Changes to a nanobody against a 6-pyruvoyl tetrahydropterin synthase/QueD family protein

The target is a 6-pyruvoyl tetrahydropterin synthase/QueD family protein, and the sequence shown may be only one domain of it. The binder is a nanobody, and both chains are numbered sequentially from their first residue.

Target sequence: MKKYIEVKLDIEGLHHWPDCNLPHVDYLAHLHRHTFVINCRAEVSHGDRDIEFIDFKHKIKQYVAKTWYDPAYGCCNFGAMSCEMIAEDLFNYFGLCRCSVSEDGEFFGIIEA

Starting binder sequence: QVQLQESGGGLEQAGDSLRLSCAASGLTSNIYAIGWFRQAPGKEREFVAYIRWSLGTTYYTNSVKGRFTISRDNAKNTVYLQMNSLKPEDTAVYYCARGGLGLPPDEAEEYDYWGQGTQVTVSS

A model of the two together, with the target as the first chain:
């Protein structure tokens, strides 16, 4: 029997279109706020599921903050990274079997083994 | 009992290559990862590279990307660390360790079994 754990994080973050130079929409070159919905799934072999679940989520939150938290804005700043780029970073670092990242739950970038 | 044994260490010149091996025994499943760590004299143990056993997913610390390659041989239950373009700062005792999936690969406390280490010395 294969066992998995999956956690969901809702991360408030910023991104922007830094090359936007259109006069009537030049505000798109500024940072925009989104709720980034991050789902991370890992295969597990043993251990107390509740303990691993809580620790797994906390470790992901710590890594996301370490990697993207921007003190100048007081939240995460993903810059011009796509959702799939963020997902691939998490997938590789944590040895996941699946990772998805979404902007506001509407657009998903997905990495799956 | 899970046991890990490193081998392949030695004295090399800067720019040379060396391959380390980590032979594993006593494994009861394939749901694990193998990490390589190193410790230079007077320094803390630091993460080098990681491989997820069943999927082969890899992760490297920045200072070794493009120079080191981690790989596995399923038939021999052995993980390799191919170290190319060696530098004097690569001098350390290299350890392999086994850990679970879904955990930070660079946090040594997440690994539950450790080898005894193999010395790598790189002269300029």
């Amino acid at each position: 029997m294969k066992k998995y754990i999956e956690v969901k994080l809702d991360i408030e973050g910023l991104h922007h279109w830094p090359d936007c130079n259109l006069p009537h929409v030049d505000y798109l070159a500024h940072l925009h706020r989104h709720t980034f919905v991050i789902n991370c799934r890992a295969e597990v072999s043993h251990g107390d599921r509740d303990i691993e679940f809580i620790d797994f989520k906390h470790k992901i939150k710590q890594y996301v903050a370490k990697t993207w938290y921007d003190p100048a804005y007081g939240c995460c700043n993903f810059g011009a990274m796509s959702c799939e780029m963020i997902a691939e970073d998490l997938f590789n670092y944590f040895g996941l079997c699946r990772c998805s990242v979404s902007e506001d739950g509407e657009f998903f970038g997905i990495i799956e083994a | 009992q899970v046991q890990l044994q490193e081998s392949g260490g030695g004295l090399e010149q800067a720019g040379d290559s060396l391959r380390l091996s980590c032979a594993a025994s006593g494994l009861t499943s394939n749901i694990y990862a193998i990490g390589w760590f190193r410790q230079a004299p007077g320094k803390e143990r630091e993460f080098v590279a990681y491989i997820r056993w069943s999927l082969g997913t890899t992760y490297y610390t920045n200072s070794v990307k493009g120079r080191f390659t981690i790989s596995r041989d399923n038939a021999k239950n052995t993980v390799y660390l191919q170290m190319n373009s060696l530098k004097p700062e690569d001098t350390a005792v290299y350890y392999c360790a086994r850990g679970g999936l879904g955990l930070p690969p660079d946090e040594a406390e997440e690994y539950d079994y450790w080898g005894q280490g193999t010395q790598v010395t790189v002269s300029s």

Every structure and every binding outcome described here was computed; none was measured in the laboratory.

In the starting model, the nanobody sat on a patch of the target that mixes aromatic, charged and exposed backbone surface. Its third loop, CDR3, did most of the work. Binder P104 lay against target K59, Y93 and F94, and binder P105 lay against Y93. Binder D106 contacted Y93 and hydrogen-bonded to it, while binder G102 paired backbone to backbone with target F94. Binder E107 and E110 both formed salt bridges with target K59. From CDR1, binder I31 touched target E43, V44 and S45. From CDR2, binder R52 reached the backbone of target G95 and L96, L55 met A113, and Y59 met Y93. Edits were tried one after another, each on the incumbent, meaning the best design so far.

1. The first trial made the edit E110->D in CDR3. Binder E110 formed a salt bridge with target K59 but also sat close to target D55, which carries the same negative charge. With E110->D, the predicted association with the target seems to hold, and the incumbent stayed as it was. D110 kept both the salt bridge and the awkward neighbor. That is probably why little changed: the side chain became shorter, but its charge was the same.

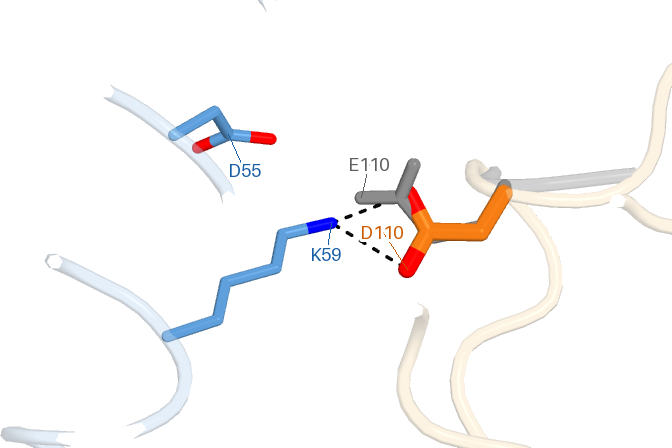
Close-up of E110->D with target residues D55 and K59; the old side chain is gray, the new one orange and the target's residues blue. These views use one predicted model apiece and draw its polar contacts as dashes; the text goes by what most predictions agree on, which may be fewer bonds.

2. This trial combined I31->V in CDR1 with Y59->P in CDR2. Binder I31 lay against target E43, V44 and S45, and binder Y59 against target Y93. Engineered into the incumbent, the pair is predicted to loosen binding, so neither edit was kept. The model could not settle on a reliable placement for the variant, so there are no new contacts to read. Y59->P removes an aromatic ring that faced another, a plausible loss, but the trial cannot separate the two edits.

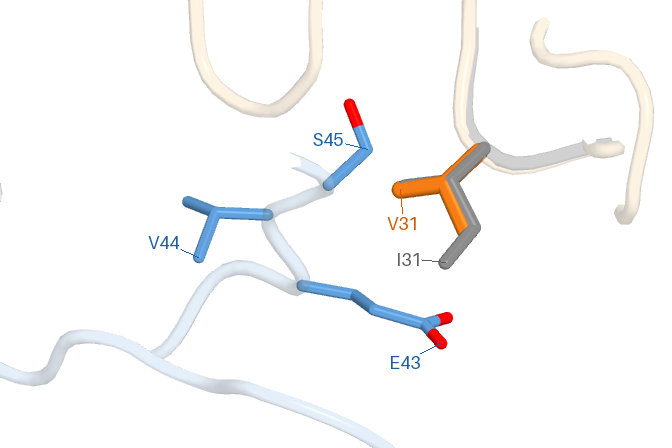
Close-up of I31->V, laid onto the earlier design's pose, with target residues E43, V44 and S45.

3. Here the edit was D106->R in CDR3. Binder D106 hydrogen-bonded to target Y93 and rested against it. The variant shows poorer predicted binding, and the incumbent was retained. No dependable pose emerged for R106. The likely problem is charge: the edit replaces a negative side chain with a positive one on a part of the target that already carries the lysines K59 and K66.

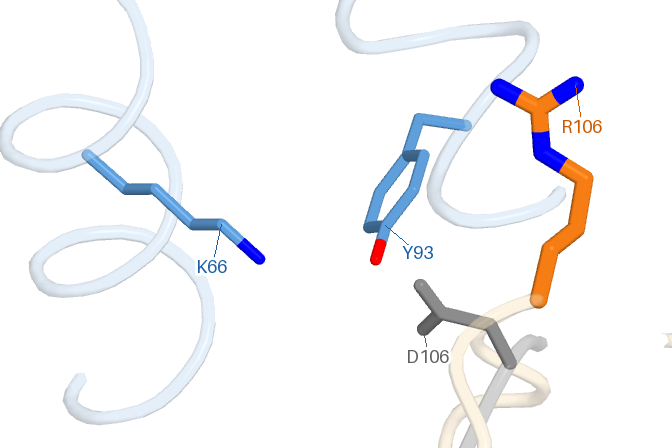
Close-up of D106->R with target residues K66 and Y93.

4. The next edit was G100->R, near the start of CDR3. Binder G100 had no steady contact with the target. Following G100->R, predicted binding was enhanced, and the variant became the new incumbent. R100 formed a salt bridge with target D50 and a hydrogen bond to that residue's backbone. Binder L55 also gained contact with target F91, while binder E107 lost its salt bridge with target K59. The simplest inference is that a positive side chain found an unused negative partner.

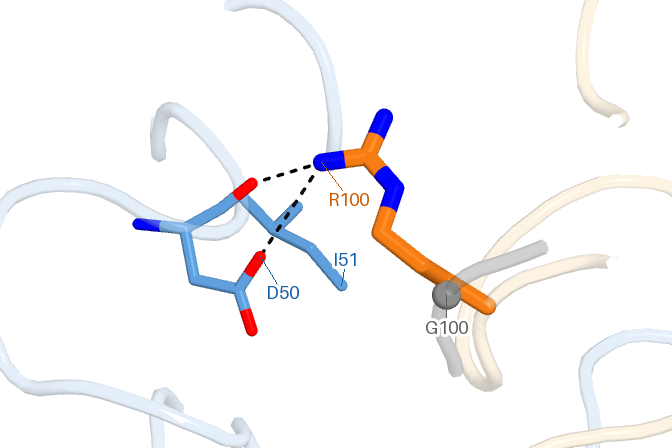
Close-up of G100->R with target residues D50 and I51.

5. This trial tested G102->N in CDR3. Binder G102 has no side chain, and its backbone hydrogen-bonded with the backbone of target F94. With G102->N, the binder is expected to bind less tightly, and the edit was dropped. The model gave no trustworthy position for N102. A likely reason is size, since any side chain here needs room where the loop runs close against the target.

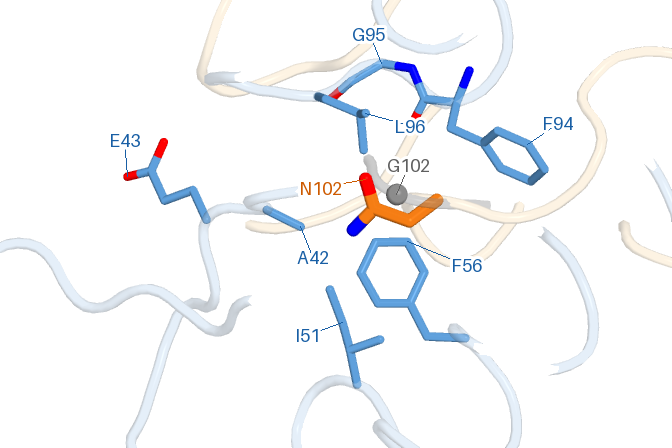
Close-up of G102->N with target residues A42, E43, I51, F56, F94, G95 and L96.

6. The edit was L55->I in CDR2. Binder L55 touched target F91 and A113. As a variant of the incumbent, L55->I is predicted to be an equally effective binder, and the incumbent was left unchanged. I55 kept its contact with F91 but gave up the one with A113. The two side chains are alike in size and greasiness, which probably explains the small effect.

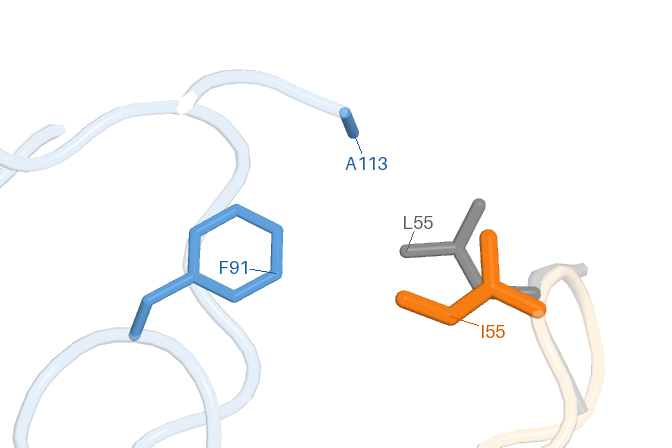
Close-up of L55->I with target residues F91 and A113.

7. Position 110 was revisited with E110->Q. Binder E110 still held its salt bridge with target K59. With E110->Q, the predicted association seems to improve, and Q110 was carried forward. Q110 only grazed K59, and R100 lost its hydrogen bond to the backbone of D50. Meanwhile, binder Y50 gained hydrogen bonds to the backbone of target N92, Y93 and G95. Removing a negative charge near target D55 may have helped; the earlier aspartate kept that charge and brought no gain.

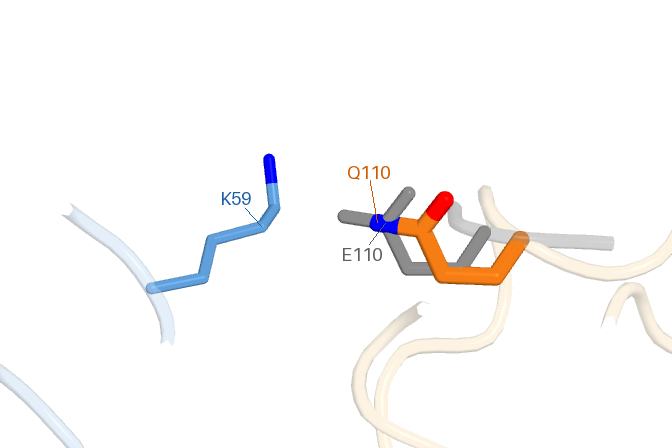
Close-up of E110->Q with target residue K59.

8. This trial made the edit T57->Q in CDR2. Binder T57 made only slight contact with target N92. Engineered into the incumbent, the edit is predicted to loosen binding, and T57 was restored. Yet Q57 made more contacts, with hydrogen bonds to the backbone of target F91 and L96 and packing against F91 and G95. The contacts do not explain the loss.

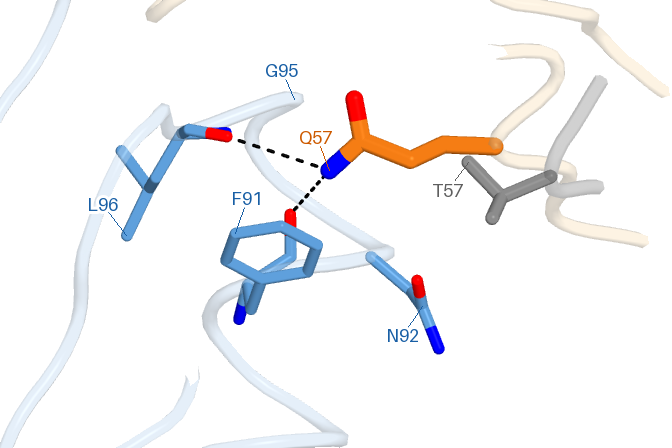
Close-up of T57->Q with target residues F91, N92, G95 and L96.

9. The edit was R52->N in CDR2. Binder R52 rested on target G95 and hydrogen-bonded to the backbone of L96. The variant shows better predicted binding, and N52 entered the incumbent. N52 merely brushed G95 and L96, and R100 lost a hydrogen bond to the backbone of target E43. On contacts alone this looks like a loss. One tentative reading is that a long, charged side chain was costly to hold in place for what it gave.

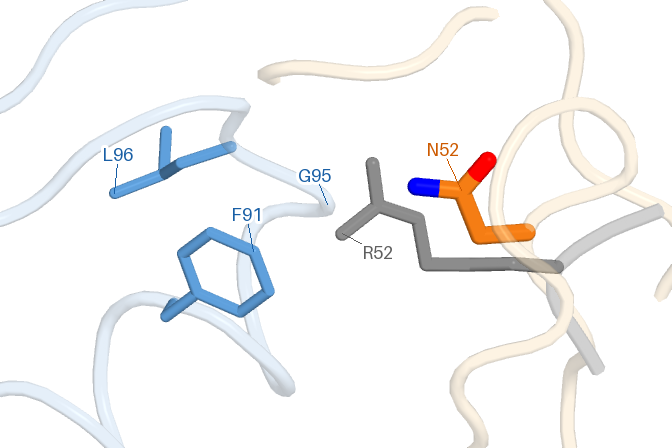
Close-up of R52->N with target residues F91, G95 and L96.

10. T57->Q was tried again, now beside N52 instead of R52. Binder T57 lightly touched target F91 and N92. Following the edit, predicted binding was unaltered, and T57 stayed. Q57 made the same new contacts as before. N52 gained a hydrogen bond to the backbone of G95 and L55 reached C97, but Y50 lost its packing on Y93 and Y59 its packing on N92. These gains and losses may roughly cancel.

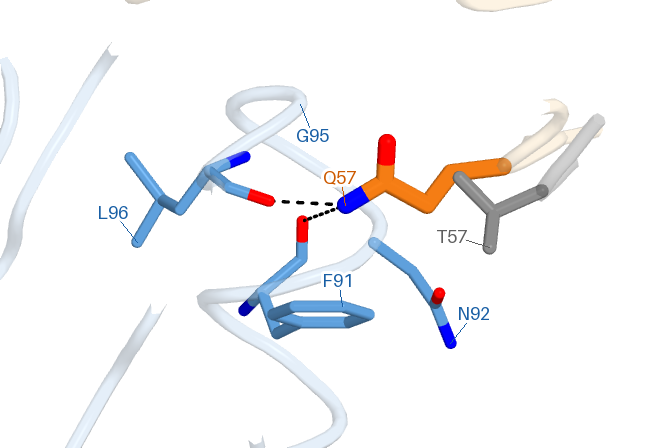
Close-up of T57->Q with target residues F91, N92, G95 and L96.

11. This trial made the edit P105->H in CDR3. Binder P105 lay against the ring of target Y93. With P105->H, the binder is expected to bind much less tightly, and the proline was kept. H105 still touched Y93 and added hydrogen bonds to the backbone of N92 and Y93, along with one between its own backbone and that of Y93. In exchange, binder Y50 lost its hydrogen bonds to the backbone of N92 and Y93 and its packing on Y93. The polar newcomer seems to have displaced Y50 rather than added to it.

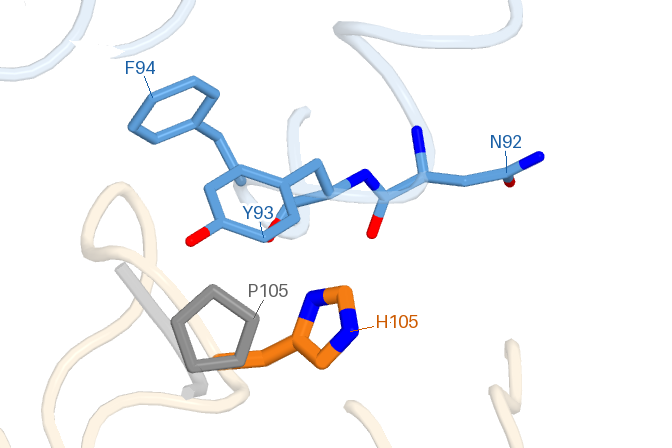
Close-up of P105->H with target residues N92, Y93 and F94.

12. The neighboring proline was edited next, P104->D. Binder P104 lay across target K59, Y93 and F94. As a variant of the incumbent, P104->D is predicted to be a weaker binder, and it was not kept. D104 hydrogen-bonded to Y93 and touched it, but its contacts with K59 and F94 were gone, and D106 no longer packed on Y93. A charged side chain is probably a poor substitute for a nonpolar one beside F94.

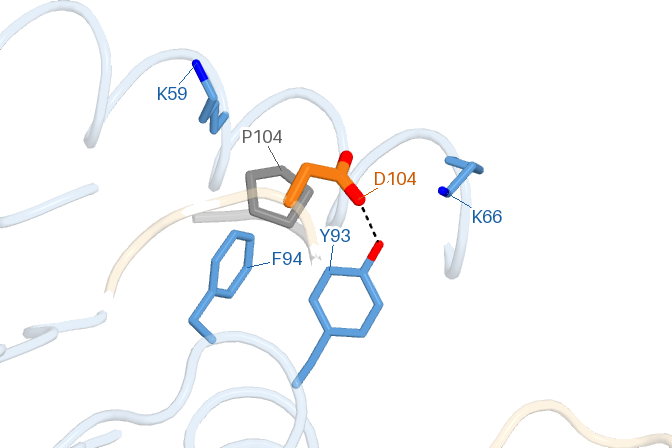
Close-up of P104->D with target residues K59, K66, Y93 and F94.

13. Two edits came together, Y50->T in CDR2 and P105->D in CDR3. Binder Y50 hydrogen-bonded to the backbone of target N92, Y93 and G95 and lay against Y93, which P105 also touched. With both edits, the predicted association seems to deteriorate badly, and the incumbent stood. Neither new residue could be placed with confidence. The pair strips an aromatic and a nonpolar side chain from around Y93, a likely cause, though the shares of the two edits are unknown.

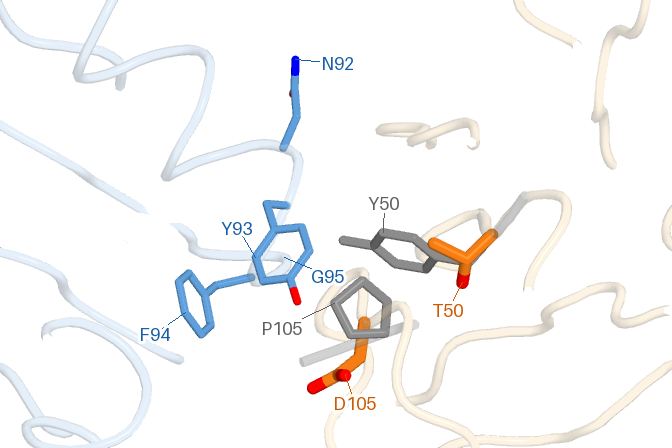
Close-up of Y50->T and P105->D, laid onto the earlier design's pose, with target residues N92, Y93, F94 and G95.

14. This trial paired N52->Y with L55->F, both in CDR2. Binder N52 lightly touched target G95 and L96, and L55 lay against A113. Engineered into the incumbent, the pair is predicted to loosen binding, and both edits were discarded. Y52 hydrogen-bonded to target E43, F55 reached C97 as well as A113, and T57 packed on N92, but Y50 lost its packing on Y93. Two bulky rings may have crowded CDR2; which one mattered more cannot be told.

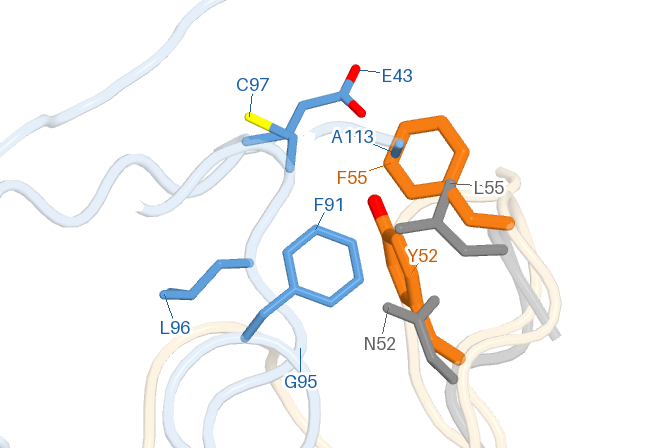
Close-up of L55->F and N52->Y with target residues E43, F91, G95, L96, C97 and A113.

15. Position 102 returned with G102->P. Binder G102 still paired its backbone with that of target F94. The variant shows much poorer predicted binding, and the glycine remained. P102 pressed against target A42, F56 and F94, but the backbone hydrogen bond was gone, and Y50 and D106 both lost their packing on Y93. As with asparagine, the added bulk is a likely cause, and proline also disrupts backbone pairing.

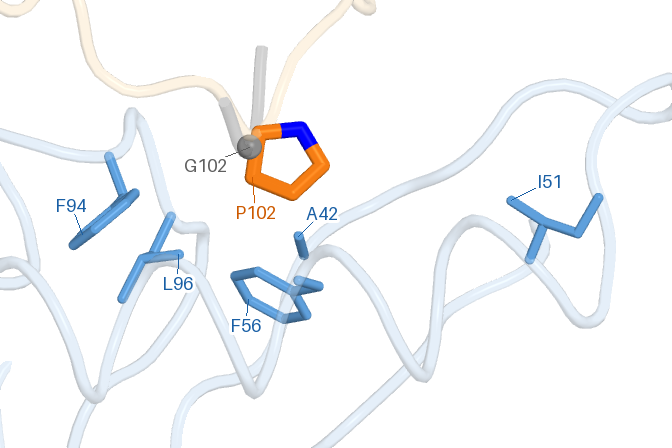
Close-up of G102->P with target residues A42, I51, F56, F94 and L96.

16. The edit was L101->F in CDR3. Binder L101 lightly touched target I51, F94 and G95. Following L101->F, predicted binding was reduced, and L101 was retained. F101 packed on target E43 and G95, N52 hydrogen-bonded to the backbone of G95, L55 reached C97 and T57 reached F91. Nothing in these contacts accounts for the loss, though a larger ring may simply fit this tight stretch poorly.

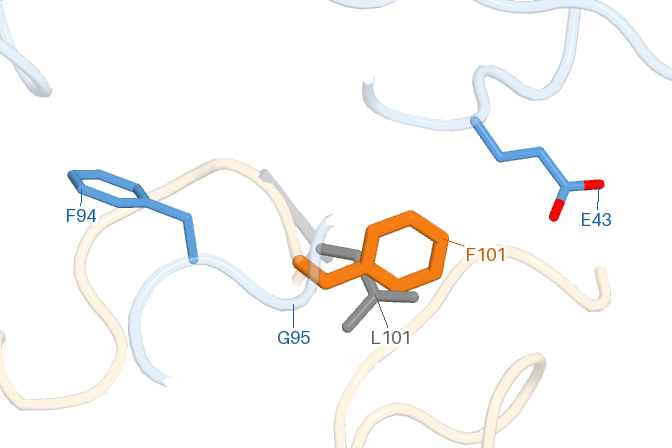
Close-up of L101->F with target residues E43, F94 and G95.

17. This trial joined N52->G in CDR2 with L103->M in CDR3. Binder N52 only grazed target G95 and L96, and L103 only grazed D55, Y93 and F94. With both edits, the binder is expected to bind more tightly, and the pair was carried forward. G52 made no steady contact, while M103 packed on target I51 and K59. I31 regained V44 and T57 packed on N92, although Y50 lost its hydrogen bond to the backbone of Y93 and its packing there. Methionine's long, flexible, nonpolar side chain may suit this spot, but the gain cannot be assigned to either edit.

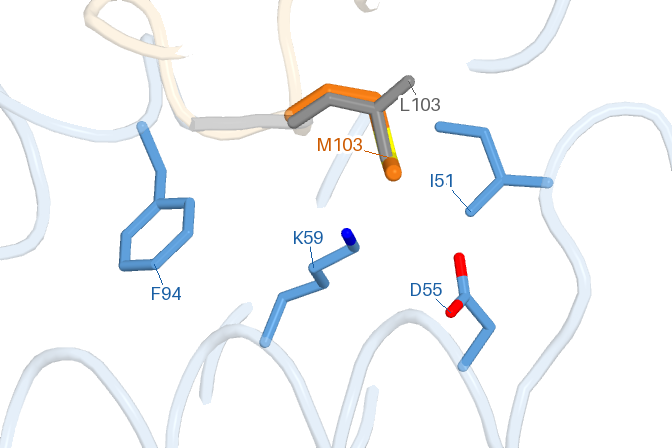
Close-up of L103->M with target residues I51, D55, K59 and F94.

The last incumbent is therefore the best design overall. It carries G100->R, E110->Q, R52->G and L103->M, and is predicted to bind far better than the start, through an interface modeled with moderate confidence.

Final binder sequence: QVQLQESGGGLEQAGDSLRLSCAASGLTSNIYAIGWFRQAPGKEREFVAYIGWSLGTTYYTNSVKGRFTISRDNAKNTVYLQMNSLKPEDTAVYYCARGRLGMPPDEAEQYDYWGQGTQVTVSS

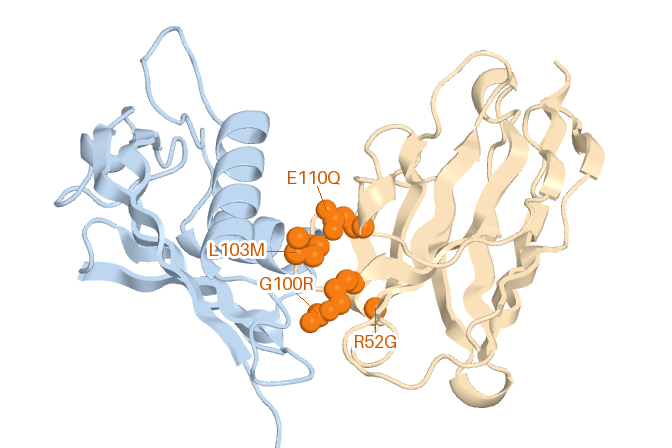
The whole final complex, with the target pale blue, the binder pale orange and the side chains that differ from the start shown as orange spheres.

What this target wants, as far as the predictions show, is a compact CDR3 set against its aromatic surface, with charges matched around it. Position 102 favors glycine, which lets the loop pair with the backbone of target F94; asparagine and proline both fared worse. Positions 104 and 105 favor nonpolar proline against target Y93, and polar or charged replacements lost ground, though P105->D was tested only alongside Y50->T. Position 106 favors a negative side chain, which in the final model hydrogen-bonds to target Y93 and forms a salt bridge with K66; arginine did poorly there. Position 100 favors arginine, which pairs with target D50. At position 110, near target D55, neutral glutamine was preferred to either acid.

In CDR2, tyrosine at 50 and at 59 appears valuable beside target N92 and Y93, but each was changed only together with another residue. Position 55 accepts leucine or isoleucine equally. Position 52 seems to favor something small: asparagine improved on arginine, while the results for glycine and tyrosine came from paired edits. Methionine at 103 is promising on the same terms.

The predictions favor avoiding added bulk at 101 and 102, polar groups in place of the prolines, and positive charge at 106. They also caution against counting hydrogen bonds: T57->Q and P105->H both gained them, and neither improved predicted binding.